# Nanobody substitutions against a 7-methyl-GTP pyrophosphatase

A histidine lay partway along the strand that formed the core of the site on the target, a 7-methyl-GTP pyrophosphatase from unclassified Porticoccaceae. The binder was a 122-residue nanobody, numbered here sequentially rather than by an antibody scheme. All structures, and all judgements of binding, were computed rather than measured.

Target sequence: MKYILASESIYKKQLLLRLLSNFDQIAPKIDEIILKSEKAPDAAARLALNKGQAISESNPNSIIISSDQVAVANGRILQKPGTQIEAVDQLLYQSGKMVEFFTCVCLTKIAKSNGMIQSHKLSCTRAHFKTLTKEQIESYVLRESSYNSTGAFKAEGLGIALFRKLSSDDPTSILGLPLIDLAAILSQFNIDILLDNN

Starting nanobody: QVQLVESGGGLVQPGGSLRLSCAASGFLISAYVMGWYRQAPGKQRELVARFSSESSPNYADSVKGRFTISGDNAKNTVYLQMNSLKPEDTAVYYCNAATTPETMSSFNILYWGQGTQVTVSS

Modelled complex:
């Protein structure tokens, strides 16, 4: 069985290596725009499913792993900042607030009947930010270059110091690939990650 | 083995009608959330219509009033009646069956058919 990670992210690759020793990476070429009036959980699920669909049709003998993450603060969906100034502004907005990260992981394959099968699981991480000064935020952004990350931080690095509390059923979910959920999804397809050589 | 087989696609003039069918085997349509999605060239799949035994049908804004989803439990078949067809309805139409979500911790499994082409042109 051949595995493909539908992402070019080094962070998702490093996470997936904890479960699977051998897989290819292919960037899905999909529009990642969130639809009008779409709620964050629905957007995360739709985008994770679409990424898997985009790769699966030309890779019929492969299991496709995809994920997507959408963050919400005070009813507002947070975009990736894109610039250092925008990252500072976004962290100022997040300061002292609770931010919800909805992360969906999805498995996609082609069945023997030539139909596509997908299984997915949505998880939520609640990140409680410290009250942060502008000076602290500017220093953080400069040191970690977090302006291309969802939520403007990198939880696997110095970004952990931004939080008062993280609450989640899966500590890998905030990192972008929920591994507990992925292992359970693999089990649904008779792949026992604890018993199988991957 | 779960299988979904779509039929009823074809070429039709603007303003025309088509009825798509999705024959299901390996499960009862009454136990799943059934739906139709479509994918135009270069686009992502988009929801067209969904329904279950426990909810009223839900439609995309672009097809409300023109398309009707329905099910026949005795034939284990889901239909999409498409009226007043427009060139922008041209796409491959996919039947979909999804497990009913119970909680955020529940897993959702989606089954897709192979699709049927609908082309609306003069």
């Amino acid at each position: 069985m051949k595995y493909i990670l539908a992402s070019e992210s080094i962070y998702k690759k490093q996470l997936l290596l904890r479960l699977l020793s051998n897989f290819d990476q292919i960037a899905p070429k999909i529009d990642e725009i969130i639809l009008k009036s779409e709620k964050a959980p629905d957007a995360a699920a739709r985008l994770a499913l679409n990424k898997g669909q985009a790769i699966s049709e030309s890779n019929p003998n492969s299991i496709i792993i995809s994920s997507d993450q959408v963050a919400v603060a005070n009813g507002r969906i947070l975009q990736k900042p894109g610039t250092q100034i925008e990252a500072v502004d976004q962290l100022l907005y997040q300061s002292g607030k609770m931010v919800e990260f909805f992360t969906c992981v999805c498995l996609t394959k082609i069945a023997k009947s030539n139909g596509m099968i997908q299984s997915h699981k949505l998880s939520c991480t609640r990140a409680h930010f410290k009250t942060l000064t502008k000076e602290q935020i500017e220093s953080y952004v400069l040191r970690e270059s977090s302006y291309n990350s969802t939520g403007a931080f990198k939880a696997e690095g110095l970004g952990i110091a931004l939080f008062r509390k993280l609450s989640s059923d899966d500590p890998t979910s905030i990192l972008g690939l929920p591994l507990i959920d992925l292992a359970a999804i693999l089990s649904q397809f008779n792949i026992d990650i604890l018993l199988d050589n991957n | 083995q779960v299988q979904l087989v779509e039929s009823g696609g074809g070429l039709v003039q603007p303003g025309g009608s088509l009825r798509l069918s999705c024959a299901a085997s390996g499960f009862l349509i009454s136990a799943y959330v059934m739906g139709w999605y479509r994918q135009a060239p270069g686009k992502q799949r988009e929801l067209v219509a969904r329904f279950s035994s426990e909810s009223s049908p839900n439609y995309a804004d672009s097809v409300k009033g023109r398309f009707t989803i329905s099910g026949d439990n005795a034939k284990n078949t889901v239909y999409l009646q498409m009226n007043s067809l427009k060139p922008e309805d041209t796409a491959v139409y996919y039947c979909n069956a999804a497990t009913t979500p119970e909680t955020m911790s529940s897993f959702n499994i989606l089954y897709w058919g192979q699709g049927t082409q609908v082309t609306v042109s003069s």

The histidine was target H120. The nanobody's CDR3 and adjoining framework ran along its strand, with binder N108, L110 and W112 pairing backbone to backbone with target H120, Q118 and M116, respectively. Elsewhere, binder R45 formed a salt bridge with target E57. Each round modified the running best and was compared with it. All substitutions were in the nanobody, and in CDR3 unless noted.

## 1. S30Y + M104W + N108G

Together, these substitutions left computed binding about level. Binder position 30, in CDR1, made no lasting contact with either side chain. W104 lost the methionine's contact with target F102 and its backbone hydrogen bond to target K121, while G108 kept the pairing with target H120. The starting design remained the running best.

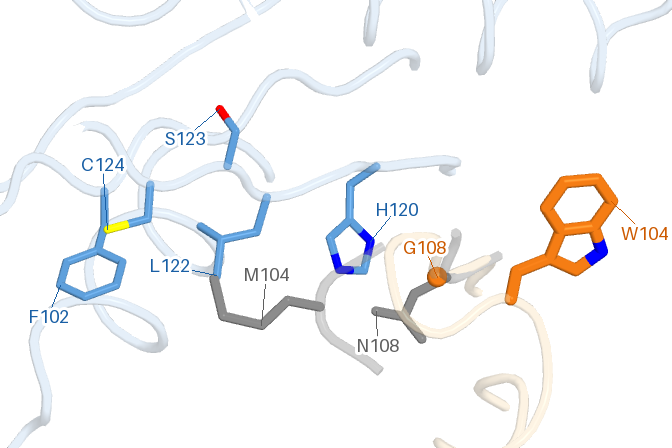
N108G and M104W near target F102, H120 and L122, with old side chains gray, new ones orange and target residues blue. Each close-up shows one of several predicted models, with close polar atoms joined by dashes; some don't hold up in repeat predictions, and the text doesn't count them.

## 2. L110W + Y111W

This pair was predicted to bind about as well as the start and was not kept. W110 retained the leucine's contacts with target L49 and Q118 and added packing and a hydrogen bond with target H120. W111 rested on target I117, as tyrosine had. Both positions evidently had room for a large aromatic ring.

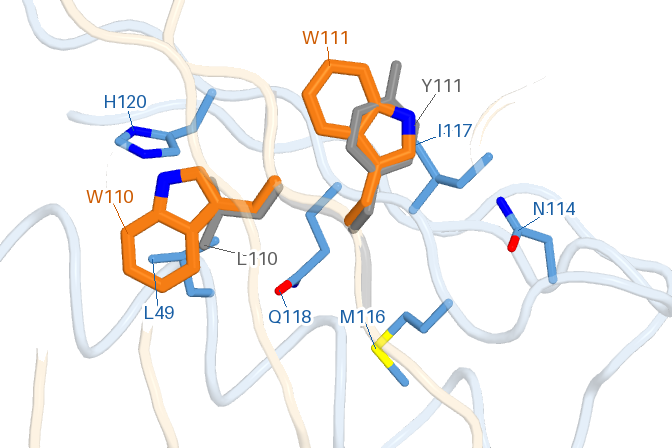
L110W and Y111W beside target L49, I117, Q118 and H120.

## 3. F107L

Computed binding hardly moved with F107L, and it was not adopted. The phenylalanine had lain against target K121 and the helix residues A184, I185 and Q188. Leucine reached all but A184, and binder I109 settled against target Q188, suggesting that the ring was dispensable.

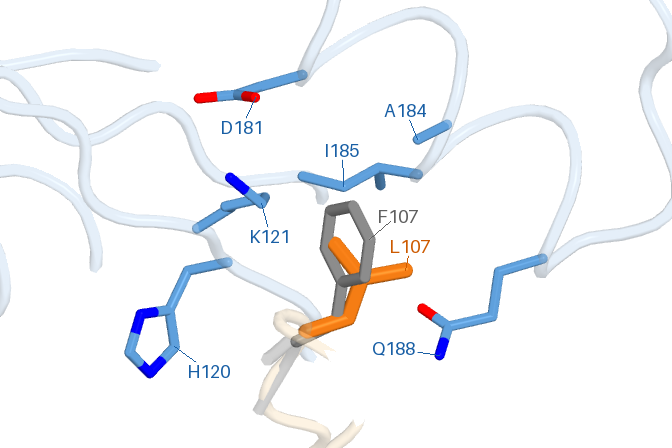
F107L among target K121, A184, I185 and Q188.

## 4. N108Q + L110D

The variant was predicted to bind far worse and was dropped. It could not be placed reliably on the target. Aspartate put a charge where leucine had covered the hydrophobic target L49, a plausible cost, but the longer glutamine beside target H120 may also have contributed.

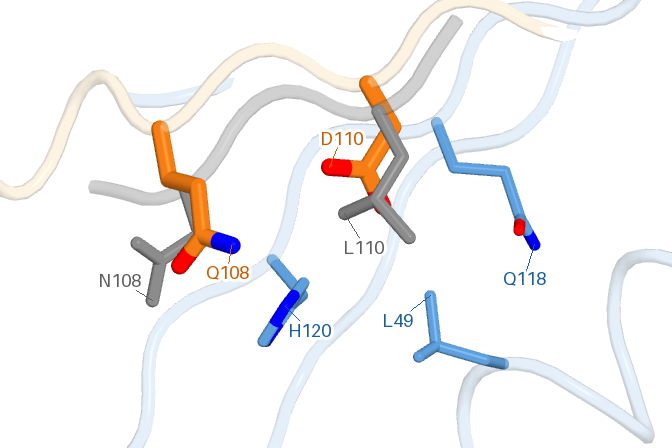
L110D and N108Q laid onto the earlier pose, near target L49, Q118 and H120.

## 5. F107N + Y111W

Little change in binding was predicted, so the running best stood. N107 kept only target Q188 from the phenylalanine's partners, while W111 still covered target I117 and binder I109 closed on target Q188. At least in this combination, hydrophobic packing at position 107 was not essential.

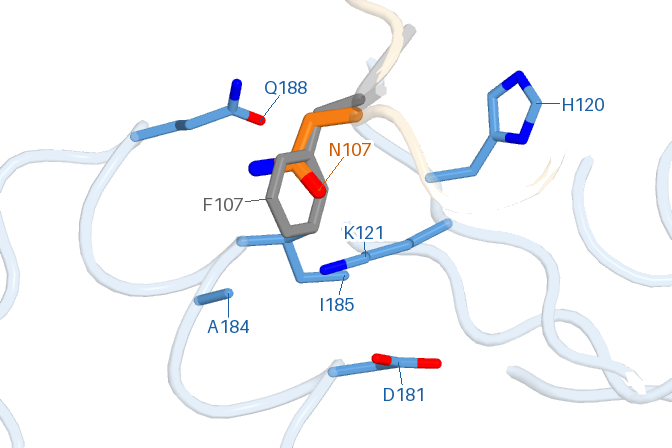
F107N near target K121, A184, I185 and Q188.

## 6. F107I + I109T + Y111E

Computed binding fell sharply, and the set was discarded. No dependable complex emerged. Glutamate replaced the ring on target I117 with a charge, and threonine made position 109 more polar, but this round could not apportion the loss among the three substitutions.

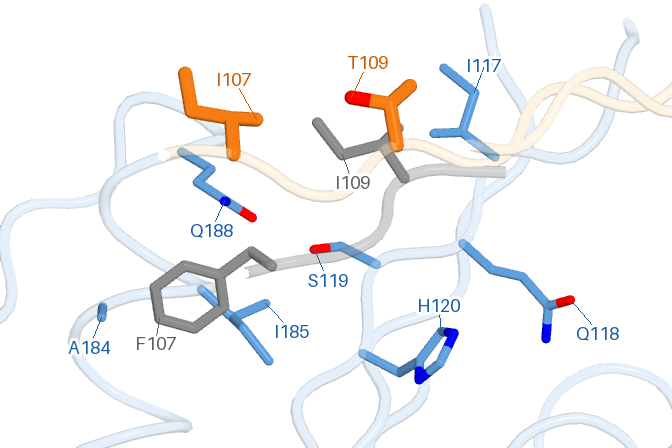
F107I and I109T laid onto the earlier pose, near target I117, S119, I185 and Q188.

## 7. F107I

On its own, F107I was predicted to strengthen binding, and it became the running best. Isoleucine met the same target residues as phenylalanine, including the A184 that leucine had missed, while binder Q44 lost touch with target N50. The contacts did not explain the gain, though a β-branched residue may have suited the extended backbone. The loss in round 6 now pointed to I109T, Y111E or both.

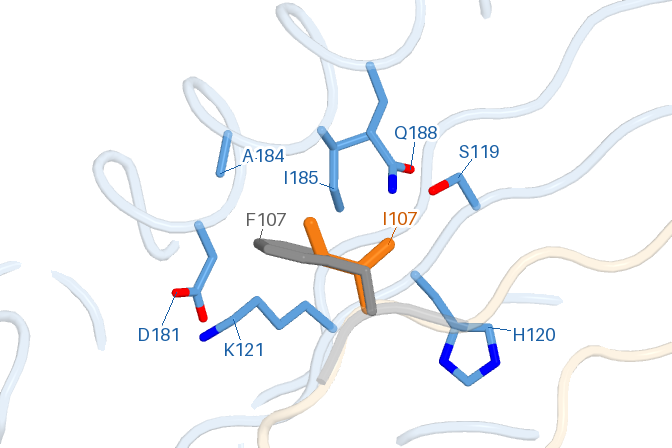
F107I among target K121, A184, I185 and Q188.

## 8. Y111A

Y111A was predicted to weaken binding greatly and was rejected. Tyrosine had lain against target I117, whereas alanine only grazed target M116 and I117. A methyl group was presumably too small to cover this hydrophobic surface.

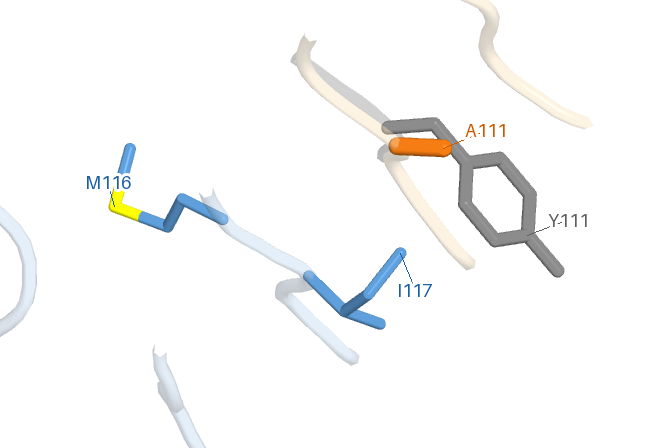
Y111A next to target M116 and I117.

## 9. E102P + S105G + N108G

Computed binding went up, and all three substitutions were carried forward. Binder position 102 had no stable contact before or after. G105 exchanged the serine's backbone hydrogen bond to target K121 for backbone pairing with target L122, G108 stayed paired with target H120, and binder M104 gained target S123. Glycine's flexibility may have let the pairing extend along the strand, although no substitution was tested alone.

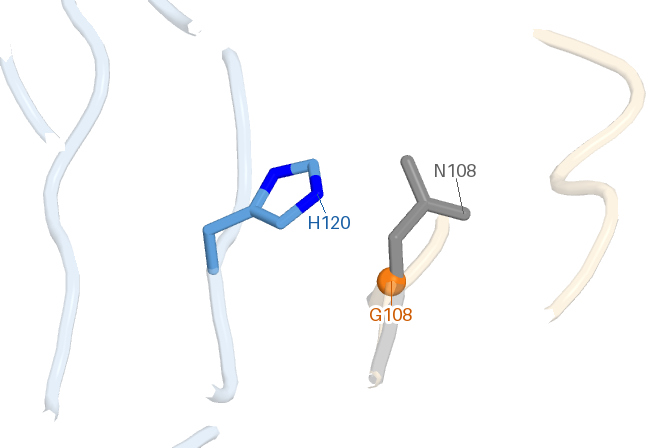
N108G beside target H120.

## 10. M104Q + G105L

Predicted binding was essentially unchanged, and neither substitution was retained. Methionine had contacted target P41, F102, L122 and S123, but the polar Q104 merely brushed L122. L105 traded backbone pairing for packing against target L122 and S123, and binder P102 reached target L49, so gains may have offset losses.

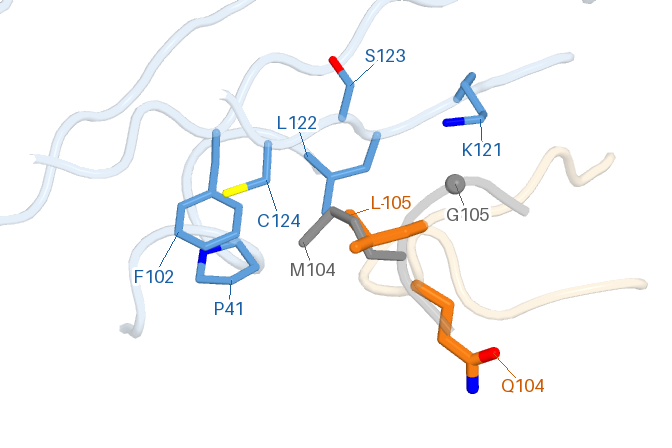
M104Q and G105L near target P41, F102, L122 and S123.

## 11. S106Y

S106Y made no appreciable difference to computed binding and was set aside. Like serine, tyrosine only skimmed target H120 and K121, so the added ring appeared to find little to engage.

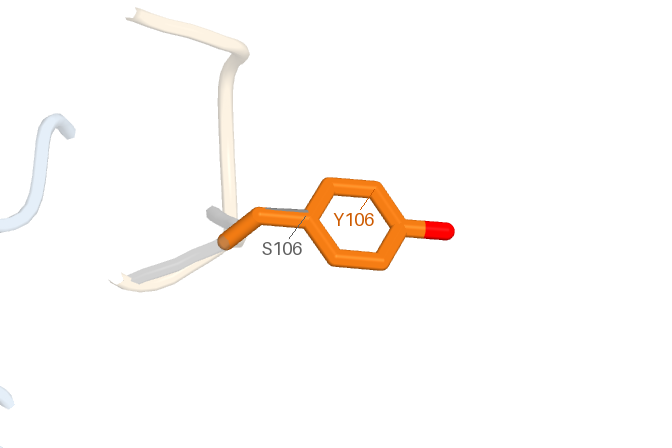
S106Y, with no target residue close enough to be drawn.

## 12. Y111D

This variant was predicted to bind much worse and was not kept. Its position on the target was uncertain. A short, charged side chain was probably a poor replacement for the ring over target I117, in line with the alanine result.

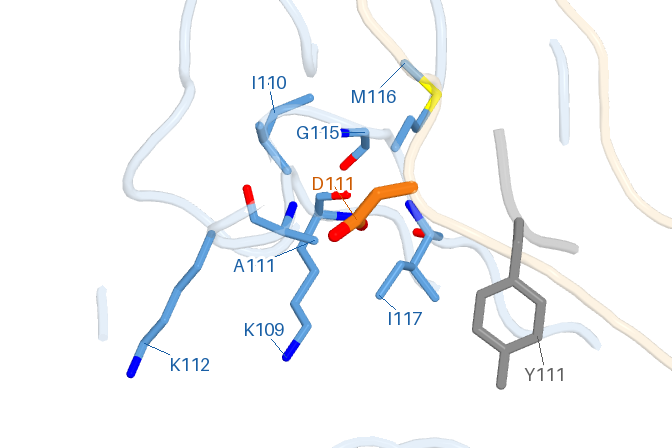
Y111D laid onto the earlier pose, near target M116 and I117.

## 13. I109R

Computed binding dropped steeply with I109R, which was rejected. Isoleucine had lightly touched target I117, Q118, S119 and Q188, while arginine pressed against Q188 and hydrogen-bonded to it. The added bond did not explain the loss; a long, charged side chain may have been hard to accommodate there.

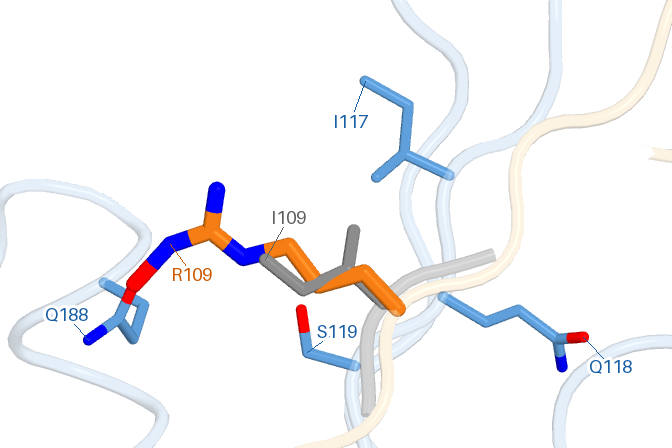
I109R near target I117, Q118, S119 and Q188.

## 14. G108L + L110M + Y111I

A large weakening of binding was predicted, and the running best was unchanged. L108 and M110 kept their backbone pairing and both lay against target H120, with M110 still on target L49. I111, however, lost target I117 and only grazed M116. Given the earlier results at position 111, that was the likeliest cause, though it was not isolated.

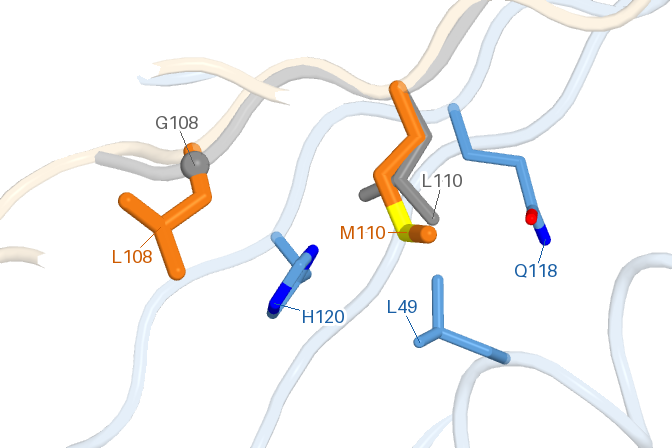
L110M and G108L near target L49, Q118 and H120.

## 15. M104V + S106Y

The pair was predicted to bind better and became the running best. Valine kept target F102, L122 and S123, gave up P41 and gained C124, while Y106 remained peripheral. Because S106Y alone had been neutral, the gain probably came from the compact valine fitting against the target's strands, although a joint effect remained possible.

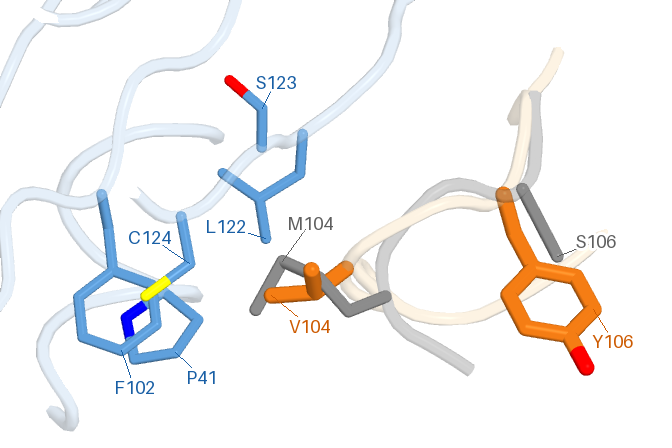
M104V and S106Y, with target F102, L122, S123 and C124.

## 16. Y106F + I107V + L110P

Computed binding went down heavily, and the variant was discarded. It yielded no trustworthy binding geometry. Proline lacks a backbone NH and would be expected to disturb the pairing of position 110 with target Q118, but the other two substitutions could not be excluded.

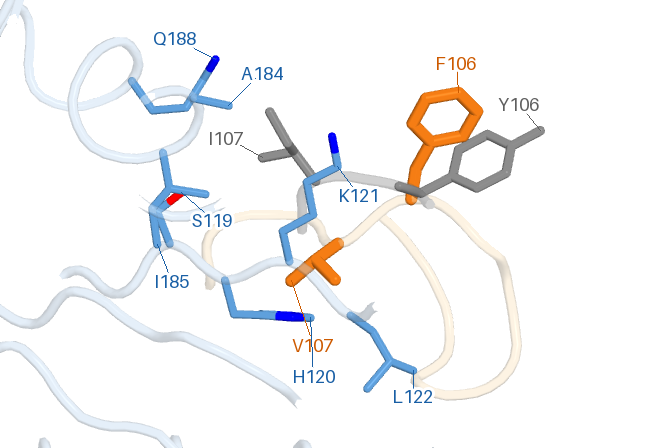
I107V and Y106F laid onto the earlier pose, near target K121, A184, I185 and Q188.

## 17. Y111L

Y111L was predicted to weaken binding and was not adopted. Leucine still contacted target I117, and binder I109 gained packing with target S119 and Q188, but binder R45 lost target M116. The loss was milder than with alanine or aspartate, suggesting that an aliphatic side chain only partly replaced the ring.

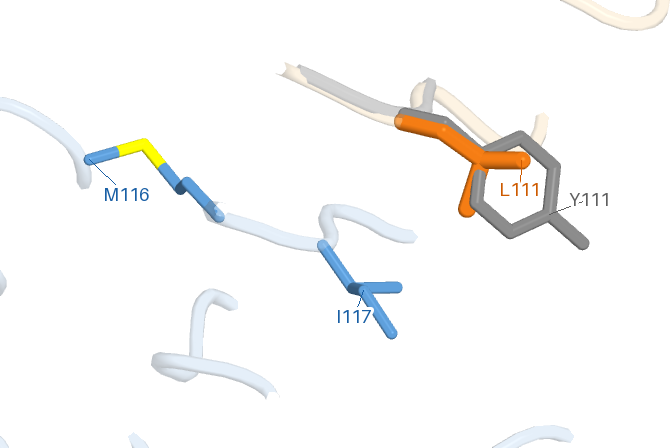
Y111L next to target M116 and I117.

## 18. I109S + L110F

Far weaker binding was predicted, so the running best stood. F110 kept target L49 and Q118 and added H120, whereas S109 lost the isoleucine's light contacts with target I117 and Q188. Binder R45 again lost target M116. Since tryptophan had been tolerated at position 110, the small, polar serine was the more likely cause.

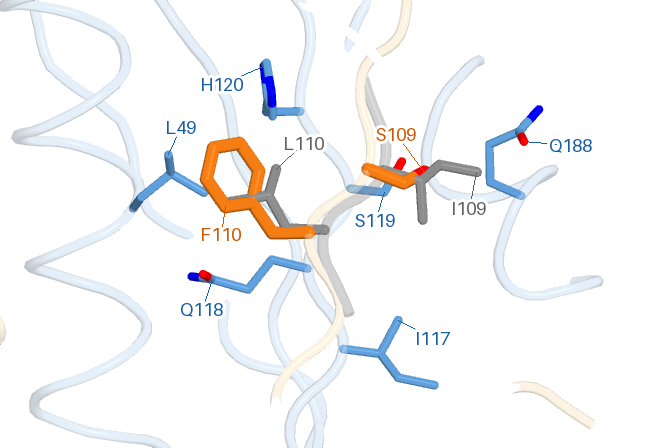
L110F and I109S near target L49, I117, H120 and Q188.

## What the target wanted from a binder

The best design came from round 15 and carried E102P + M104V + S105G + S106Y + F107I + N108G. It was predicted to bind far better than the start, with a confidently modelled interface.

Final nanobody: QVQLVESGGGLVQPGGSLRLSCAASGFLISAYVMGWYRQAPGKQRELVARFSSESSPNYADSVKGRFTISGDNAKNTVYLQMNSLKPEDTAVYYCNAATTPPTVGYIGILYWGQGTQVTVSS

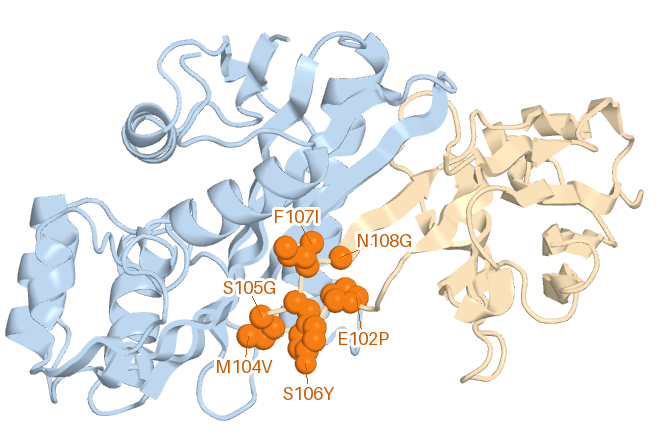
The final complex, with the target pale blue, the binder pale orange and side chains that differ from the start as orange spheres.

The predictions favored a binder that ran along the target's strand, with binder G105, G108, L110 and W112 pairing with the backbone of target L122, H120, Q118 and M116. Framework contacts persisted alongside, including binder R45 with target E57 and binder Q44 with target I30 and D31.

Among binder side chains, they favored an aromatic ring at 111 over target I117, and isoleucine at 109 despite its light contacts. Position 110 suited leucine or tryptophan against target L49. Position 107 was tolerant but did best with isoleucine against target K121, A184, I185 and Q188, and valine appeared to suit position 104 near target F102 and C124. Support for P102, G105 and G108 came only as a group, and Y106 showed no benefit alone.

The predictions argued against small, charged or aliphatic residues at 111 and against arginine at 109. From combined substitutions only, they also disfavored small polar residues at 109 and aspartate or proline at 110. Added contacts or hydrogen bonds did not in themselves raise computed binding.